The binder covers one face of a β-sheet in a bacterial IraD/Gp25-like domain-containing protein. This surface combines a hydrophobic patch of isoleucine, valine and phenylalanine with polar side chains, several arginines and glutamates. Every structure described here is computed, and each effect on binding comes from a calculated interface score rather than from an experiment.

Target sequence: MLALFAPPPEPLTIPKSHKLYLVPTTFGDEFDPDFAPQPSSLAELPDIEPWLKRFVVSLLEIWIGQRAPQQLSRWCHRAIYQELIRKIGSINTLPKVRNIYRCQPIEGVEEVTVTLRFGDRIRSLVIRFEGVDKRWLCTELFLI

Starting binder, a 73-residue minibinder: MSKKERIEVDEQIDQIYVQLAKILLRKHKKFSPENLPTFFGYIPAIVALNDMKDVKGAKKLLKKFKKWVKENT

In silico complex, binder last:
């Protein structure tokens, strides 16, 4: 009767935070600029919309085993890149991108939800980008 | 007629994922990994009912899912 839905996939482990900035209330007090990557103004950063689309396509191609992960190594925090490498081959078919949702909680931080259709299932990429050193850097990545 | 309602179900699923993304990215302590299996159990069922054009069934299950999300996040 309810055998129509597959068992849920194993949830991704929620990693320790790799955020270079905290989402406020007290943003400035917890940041030491002398020892951290320098935040970039929006004028110094590439447009997020075309960047995000290229990142997502590249990411999915890496997970299906069709793209070398090194192509994203400069665009991911080191811990995220290691998780990306562990996930190579973890999907067997390229999902259909349904919709992309963005939220900018503070300047230079983008929170992204990408809904994906894997056959009869919907999953979501959850991505955080931080604008540092004139580029968007992925600092959080979940497939849920 | 029912196509518009099926699109609305799909959009509501997406908005629940947007809510979940904010919880995960902002370290909301009410949401924990043991809640994820229940979360992922609802979504395939809603999608299957919606794809089969059982919109009443999909909406009923979606309402239950929204209540669960509110209570567990």
């Amino acid at each position: 009767m309810l055998a129509l839905f597959a068992p849920p996939p194993e949830p991704l482990t929620i990693p320790k935070s790799h955020k270079l900035y905290l989402v406020p209330t007290t943003f400035g007090d917890e940041f030491d600029p002398d020892f951290a990557p320098q935040p970039s103004s929006l004028a110094e950063l590439p447009d997020i919309e075309p960047w995000l689309k290229r990142f997502v396509v590249s990411l999915l191609e890496i997970w299906i085993g069709q793209r070398a992960p090194q192509q994203l190594s400069r665009w991911c925090h080191r811990a995220i890149y290691q998780e990306l490498i562990r996930k190579i081959g973890s999907i067997n078919t390229l999902p259909k991108v349904r919709n992309i949702y963005r939220c900018q909680p503070i300047e230079g931080v983008e929170e992204v939800t990408v809904t994906l259709r894997f056959g009869d299932r919907i999953r979501s990429l959850v991505i955080r980008f931080e604008g540092v050193d004139k580029r968007w850097l992925c600092t959080e990545l979940f497939l849920i | 007629m029912s196509k518009k309602e099926r699109i609305e179900v799909d959009e509501q699923i997406d908005q629940i994922y947007v809510q979940l993304a904010k919880i995960l990215l902002r370290k909301h302590k009410k949401f924990s990994p043991e809640n994820l299996p229940t979360f992922f159990g609802y979504i395939p069922a809603i999608v299957a009912l919606n794809d089969m054009k059982d919109v009443k069934g999909a909406k009923k299950l979606l309402k239950k899912f929204k209540k669960w999300v509110k209570e567990n996040t």

The binder's first helix lies across the sheet, facing target residues that include Arg98, Tyr101, Glu111, Ile122 and Ile144, while its second helix makes a few contacts alongside. All mutations are in the binder. Each candidate is made from, and compared with, the working design, meaning the best one so far.

## Candidate 1: positions 44 and 45

With P44Y+A45T, predicted binding is reduced. Neither Pro44 nor Ala45, both in the binder's second helix, has a steady target contact, yet the variant cannot be placed confidently on the target. The original contacts offer no explanation, and the pair is dropped.

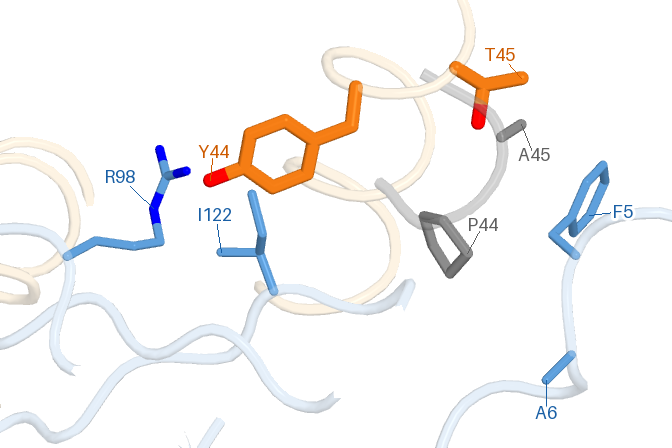
P44Y+A45T with target Phe5, Ala6, Arg98 and Ile122; in the close-ups, old side chains are gray, new ones orange and target residues blue. The close-ups each come from a single predicted structure, whose polar contacts are dashed; some don't hold up in repeat predictions, and the text doesn't count them.

## Candidate 2: positions 15 and 22

Q15R+K22Y leaves predicted binding essentially unchanged. In the first helix, Gln15 only grazes target Tyr101, and Lys22 grazes target Cys103 and Glu111. Neither replacement finds a steady partner, although the binder shifts and brings its Ile43 against target Ile122. These look like peripheral positions, and the working design stays as it is.

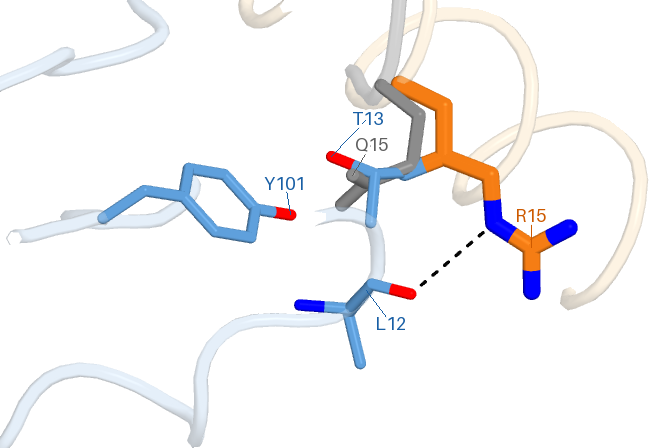
Q15R with target Leu12, Thr13 and Tyr101.

## Candidate 3: position 37

P37M makes no appreciable difference to the score. The pose shifts, but neither proline nor methionine at this second-helix position holds a contact with the target. The mutation is not kept.

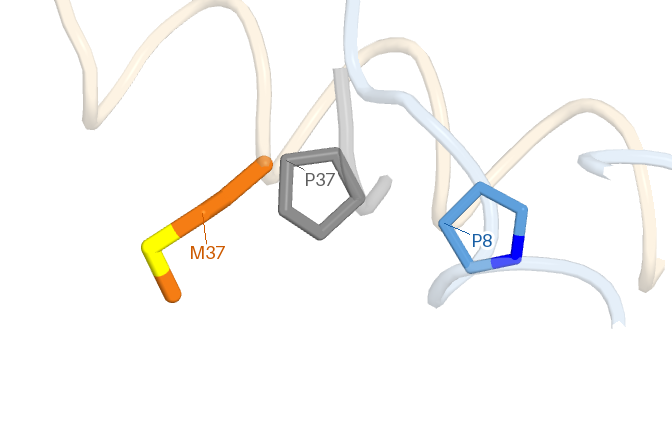
P37M with target Pro8.

## Candidate 4: positions 15 and 51

Q15V+D51Y is predicted to impair binding severely, and no reliable pose emerges. Asp51, in the second helix, forms a salt bridge with target Arg117 that an uncharged tyrosine cannot reproduce. That loss is a plausible cause, but valine at position 15 may also contribute, since it favors a helix less than glutamine does. Both are discarded.

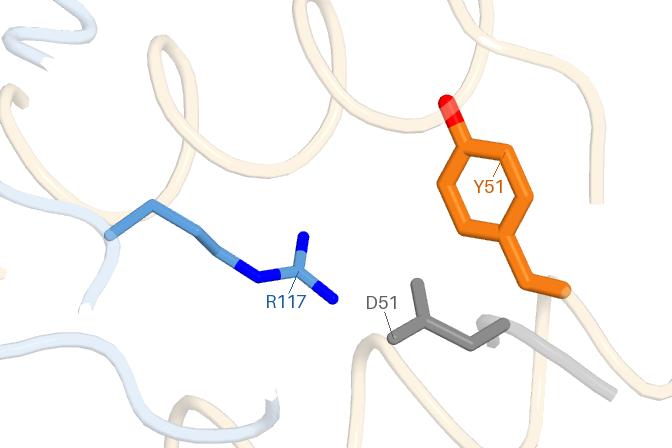
D51Y with target Arg117.

## Candidate 5: positions 17 and 25

Predicted binding is much weaker with Y17H+L25D. In the first helix, Tyr17 rests against target Thr115, Ile122, Arg123, Ser124 and Ile144 and hydrogen-bonds to the Ile122 backbone. Leu25 lies against target Glu111, Val126 and Glu140, so aspartate would trade hydrophobic packing for a negative charge between two acids. The variant has no dependable pose and is dropped, with the two effects unseparated.

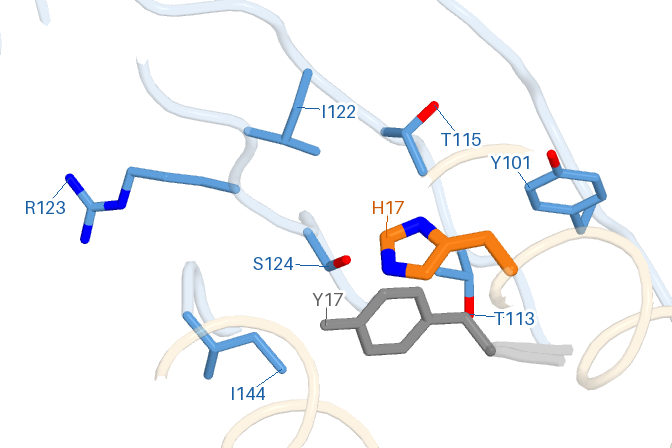
Y17H with target Thr115, Ile122, Arg123, Ser124 and Ile144.

## Candidate 6: position 17

Y17E alone is far inferior by the score, and its position on the target becomes uncertain. Glutamate lacks the flat ring that Tyr17 lays across the sheet, and it would bring a charge close to target Ile122 and Ile144. Lost packing and the cost of burying a carboxylate probably both matter. Tyrosine stays.

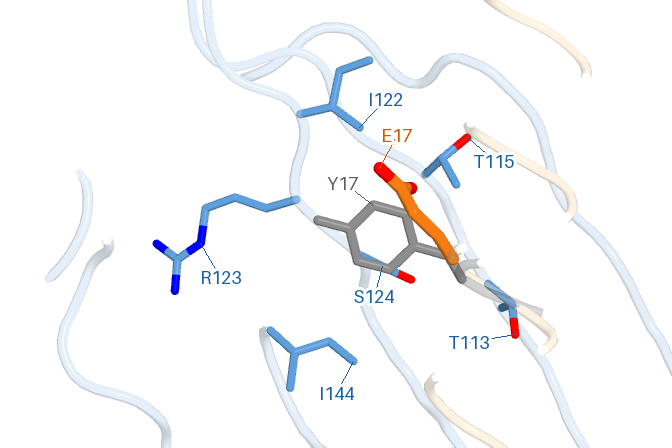
Y17E with target Thr115, Ile122, Ser124 and Ile144.

## Candidate 7: position 13

I13F sharply reduces predicted binding. Ile13, one helical turn before Tyr17, packs against target Ile122, whereas the phenylalanine variant yields no trustworthy complex. Both side chains are hydrophobic, so the likely difficulty is shape: a larger, rigid ring may not fit this space. Isoleucine is retained.

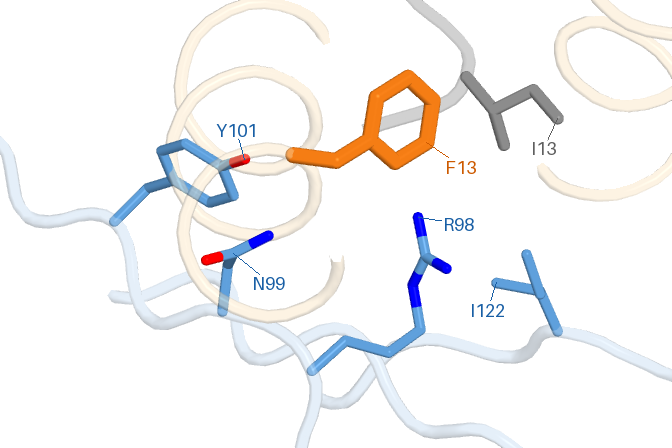
I13F with target Arg98, Asn99, Tyr101 and Ile122.

## Candidate 8: position 24

L24D is predicted to impair binding greatly. Leu24, in the first helix, sits against target Ile14 and Ile144, and with aspartate the binder has no convincing placement. These nonpolar neighbors would offer a carboxylate nothing in exchange for the water it loses. The mutation is set aside.

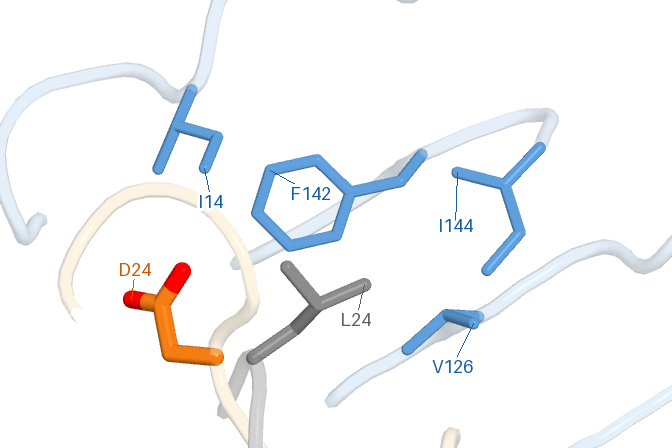
L24D with target Ile14, Val126, Phe142 and Ile144.

## Candidate 9: positions 36 and 44

With L36F+P44E, predicted binding is improved. In the second helix, Leu36 only brushes target Pro11, while Phe36 packs against target Ile144. Glu44 replaces a proline that has no steady partner, lying against target Arg121 and forming a salt bridge with it. The binder's Asp10 also gains a salt bridge to target Arg98.

Both substitutions suit their surroundings, a ring beside a hydrophobic residue and an acid beside a base, but their shares of the gain are unknown. The pair enters the working design.

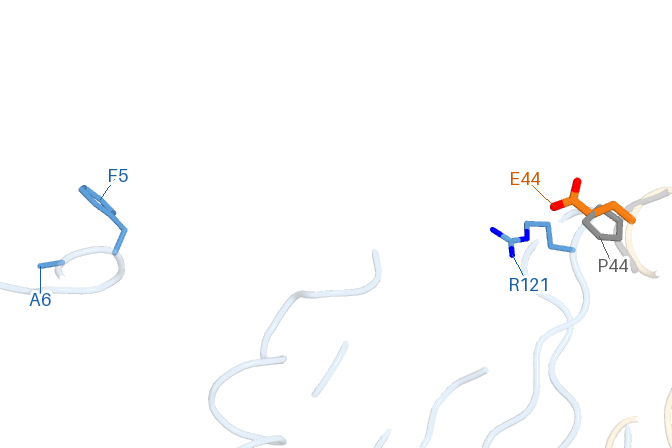
P44E with target Phe5, Ala6 and Arg121.

## Candidate 10: position 52

M52K is superior by the score and is carried forward. Neither methionine nor lysine at this second-helix position contacts the target steadily, so the interface does not account for the gain. An indirect effect on the binder's own structure is possible.

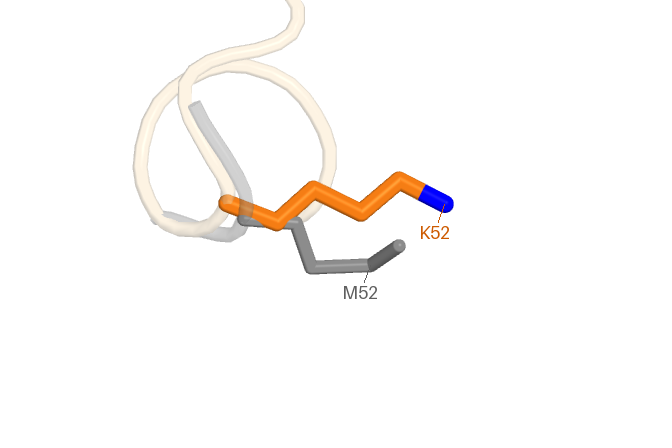
M52K, with no target residue near enough to be drawn.

## Candidate 11: positions 14 and 26

D14Q+R26H makes predicted binding much weaker. Asp14, in the first helix, forms a salt bridge with target Arg98 and hydrogen bonds with Asn99, Tyr101 and Thr115. Gln14 merely skims target Thr115 and Ser124. Farther along the helix, Arg26 pairs with target Glu111, whereas His26 has no steady partner. With both salt bridges gone, the binder adopts a different pose. The pair is not kept.

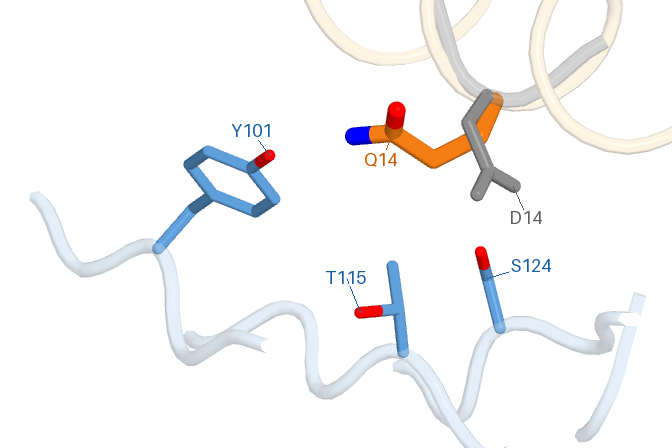
D14Q with target Tyr101, Thr115 and Ser124.

## Candidate 12: positions 17 and 22

Predicted binding is about the same with Y17H+K22Y. His17 keeps tyrosine's packing against target Thr115, Ile122, Arg123 and Ser124, loses Ile144, and hydrogen-bonds to Ser124 instead of the Ile122 backbone. Tyr22 touches target Cys103, as Lys22 does in the working design. A shift in pose also brings binder Ala21, Leu24 and Ile43 against target Thr113, Phe142 and Ile122, respectively.

Position 17 thus seems to accept another aromatic ring. This points to L25D as the main liability in candidate 5, although the backgrounds differ. The working design is unchanged.

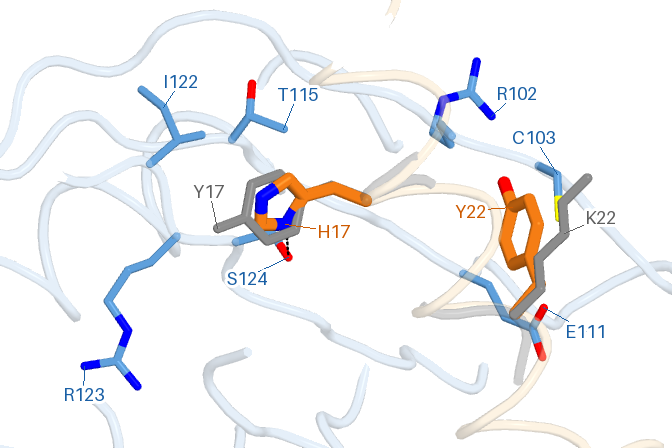
Y17H+K22Y with target Cys103, Thr115, Ile122, Arg123 and Ser124.

## Candidate 13: positions 20 and 26

L20E+R26K is far inferior by the score and gives no reliable pose. Leu20, in the first helix, packs against target Ile144, an unpromising neighbor for glutamate. Lysine preserves the charge with which Arg26 engages target Glu111, so L20E is the likelier cause, though it is not tested alone. Neither is retained.

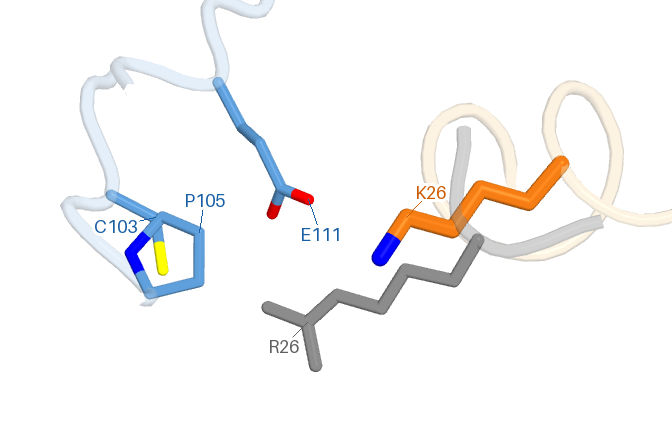
R26K with target Cys103, Pro105 and Glu111.

## Candidate 14: position 14

D14E reduces predicted binding. Glu14 keeps the salt bridge to target Arg98 and the hydrogen bonds to Asn99, Tyr101 and Thr115. Elsewhere, binder Asp10 loses its backbone hydrogen bond with Arg98 and Tyr17 loses contact with Thr115, while Glu44 picks up packing against target Arg121. The extra methylene apparently preserves the local network at its neighbors' expense. Aspartate stays.

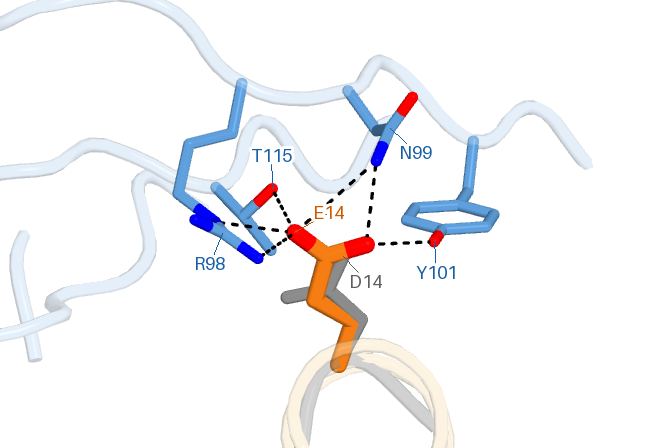
D14E with target Arg98, Asn99, Tyr101 and Thr115.

## Candidate 15: positions 24 and 47

With L24T+V47A, predicted binding is weaker. Thr24 touches target Phe142, whereas Leu24 touches Ile144. In the second helix, Val47 packs against target Ile122, but Ala47 scarcely reaches it or Arg117. The binder shifts and its Ile43 meets Ile122, evidently without making up the difference. Reduced hydrophobic bulk at either position could be responsible, and the pair is dropped.

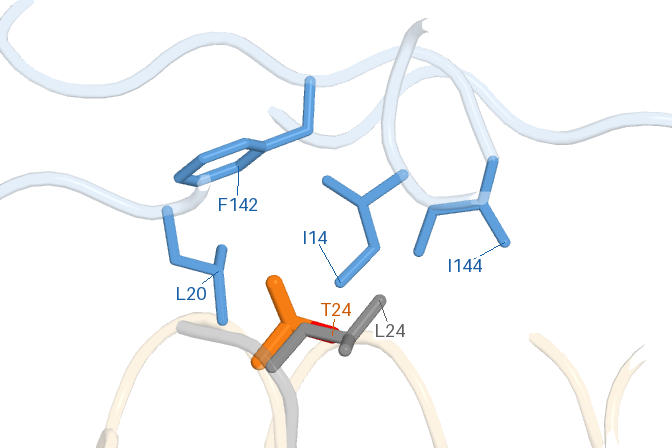
L24T with the target's Ile14, Leu20, Phe142 and Ile144.

## Candidate 16: position 26

R26H on its own leaves predicted binding effectively unchanged. Histidine replaces the salt bridge to target Glu111 with a hydrogen bond and packing against the same residue. The pose shifts, and binder Asp10 gains packing against target Arg98. Since histidine is tolerated here, D14Q probably drives the loss in candidate 11. The working design keeps arginine.

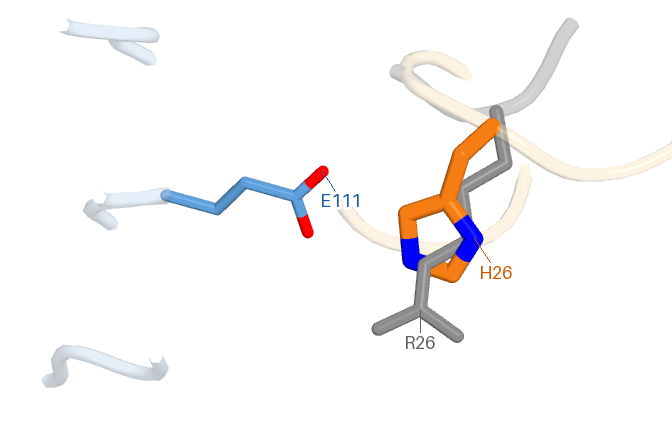
R26H with target Glu111.

## Candidate 17: position 31

F31I is predicted to improve binding greatly. The position lies in the loop after the first helix, and neither side chain has a steady target contact. The pose nevertheless shifts: binder Asp10 gains a salt bridge to target Arg117, and Asp10 and Ile13 gain packing against target Ile122. Meanwhile, binder Leu24 and Phe40 leave target Ile144, and Val47 leaves Ile122.

The smaller loop residue may change how the helices settle on the sheet, but these contact exchanges do not clearly explain so large a gain. F31I joins the working design.

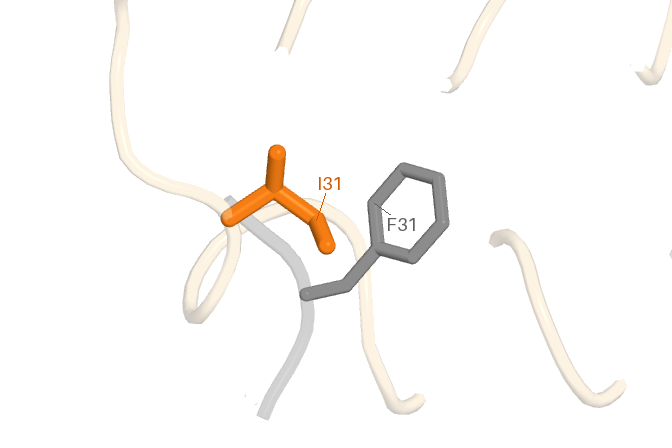
F31I, with no target residue within drawing range.

## Candidate 18: position 36

F36M has no clear effect on predicted binding. In the current pose, Phe36 no longer contacts the target steadily, and neither does methionine. The ring appears dispensable at this stage, whatever it contributes in candidate 9. The working design keeps phenylalanine.

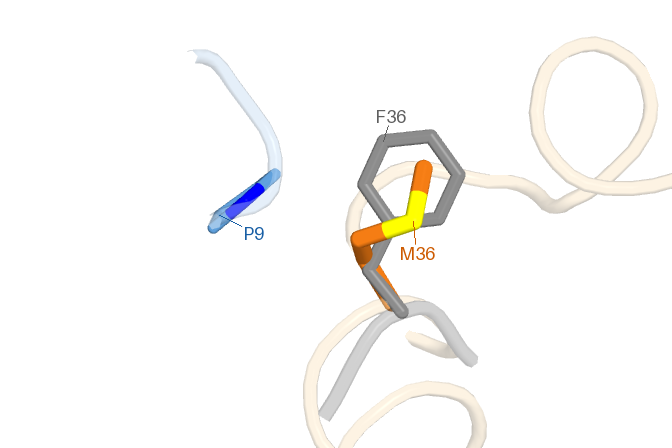
F36M with target Pro9.

## What the predictions favor

The best design is candidate 17, which carries F31I+L36F+P44E+M52K. Its predicted binding is much stronger than that of the starting binder, and its interface is modelled with confidence.

Final sequence: MSKKERIEVDEQIDQIYVQLAKILLRKHKKISPENFPTFFGYIEAIVALNDKKDVKGAKKLLKKFKKWVKENT

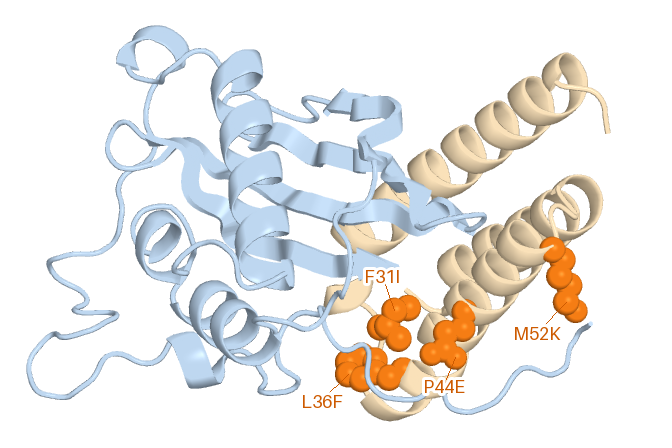
The final complex, with the target in pale blue, the binder in pale orange and side chains that differ from the start as orange spheres.

None of the four mutated residues holds a steady target contact in the final model, not even Glu44. The second helix instead sets Ile43 and Val47 against target Ile144 and Asp51 against target Arg121. Positions away from the interface therefore deserve attention, as they may influence how the contacting residues are presented.

The first helix carries most of the interface. At binder position 14, the predictions favor aspartate, whose short acidic side chain engages target Arg98, Asn99, Tyr101 and Thr115. Asp10 adds a salt bridge to target Arg117. Beside target Ile122, they favor a compact hydrophobic residue at position 13 and an aromatic ring at 17, with tyrosine retained and histidine tolerated in one pairing.

Leucines at 20, 24 and 25 cover the hydrophobic patch of target Val126, Phe142 and Ile144. At the acidic end of the site, binder Arg26 pairs with target Glu111, a partner that histidine can also serve, while binder His28 and Lys29 engage target Glu140.

The predictions argue against glutamate at 14 or 17, phenylalanine at 13 and aspartate at 24. Paired mutations also counsel against glutamine at 14, acids at 20 or 25, tyrosine at 51 and shrinking positions 24 and 47 together. Overall, they favor a helix that offers acids to the target's arginines, closely fitting nonpolar side chains to its hydrophobic patch, and basic or hydrogen-bonding residues to its glutamates.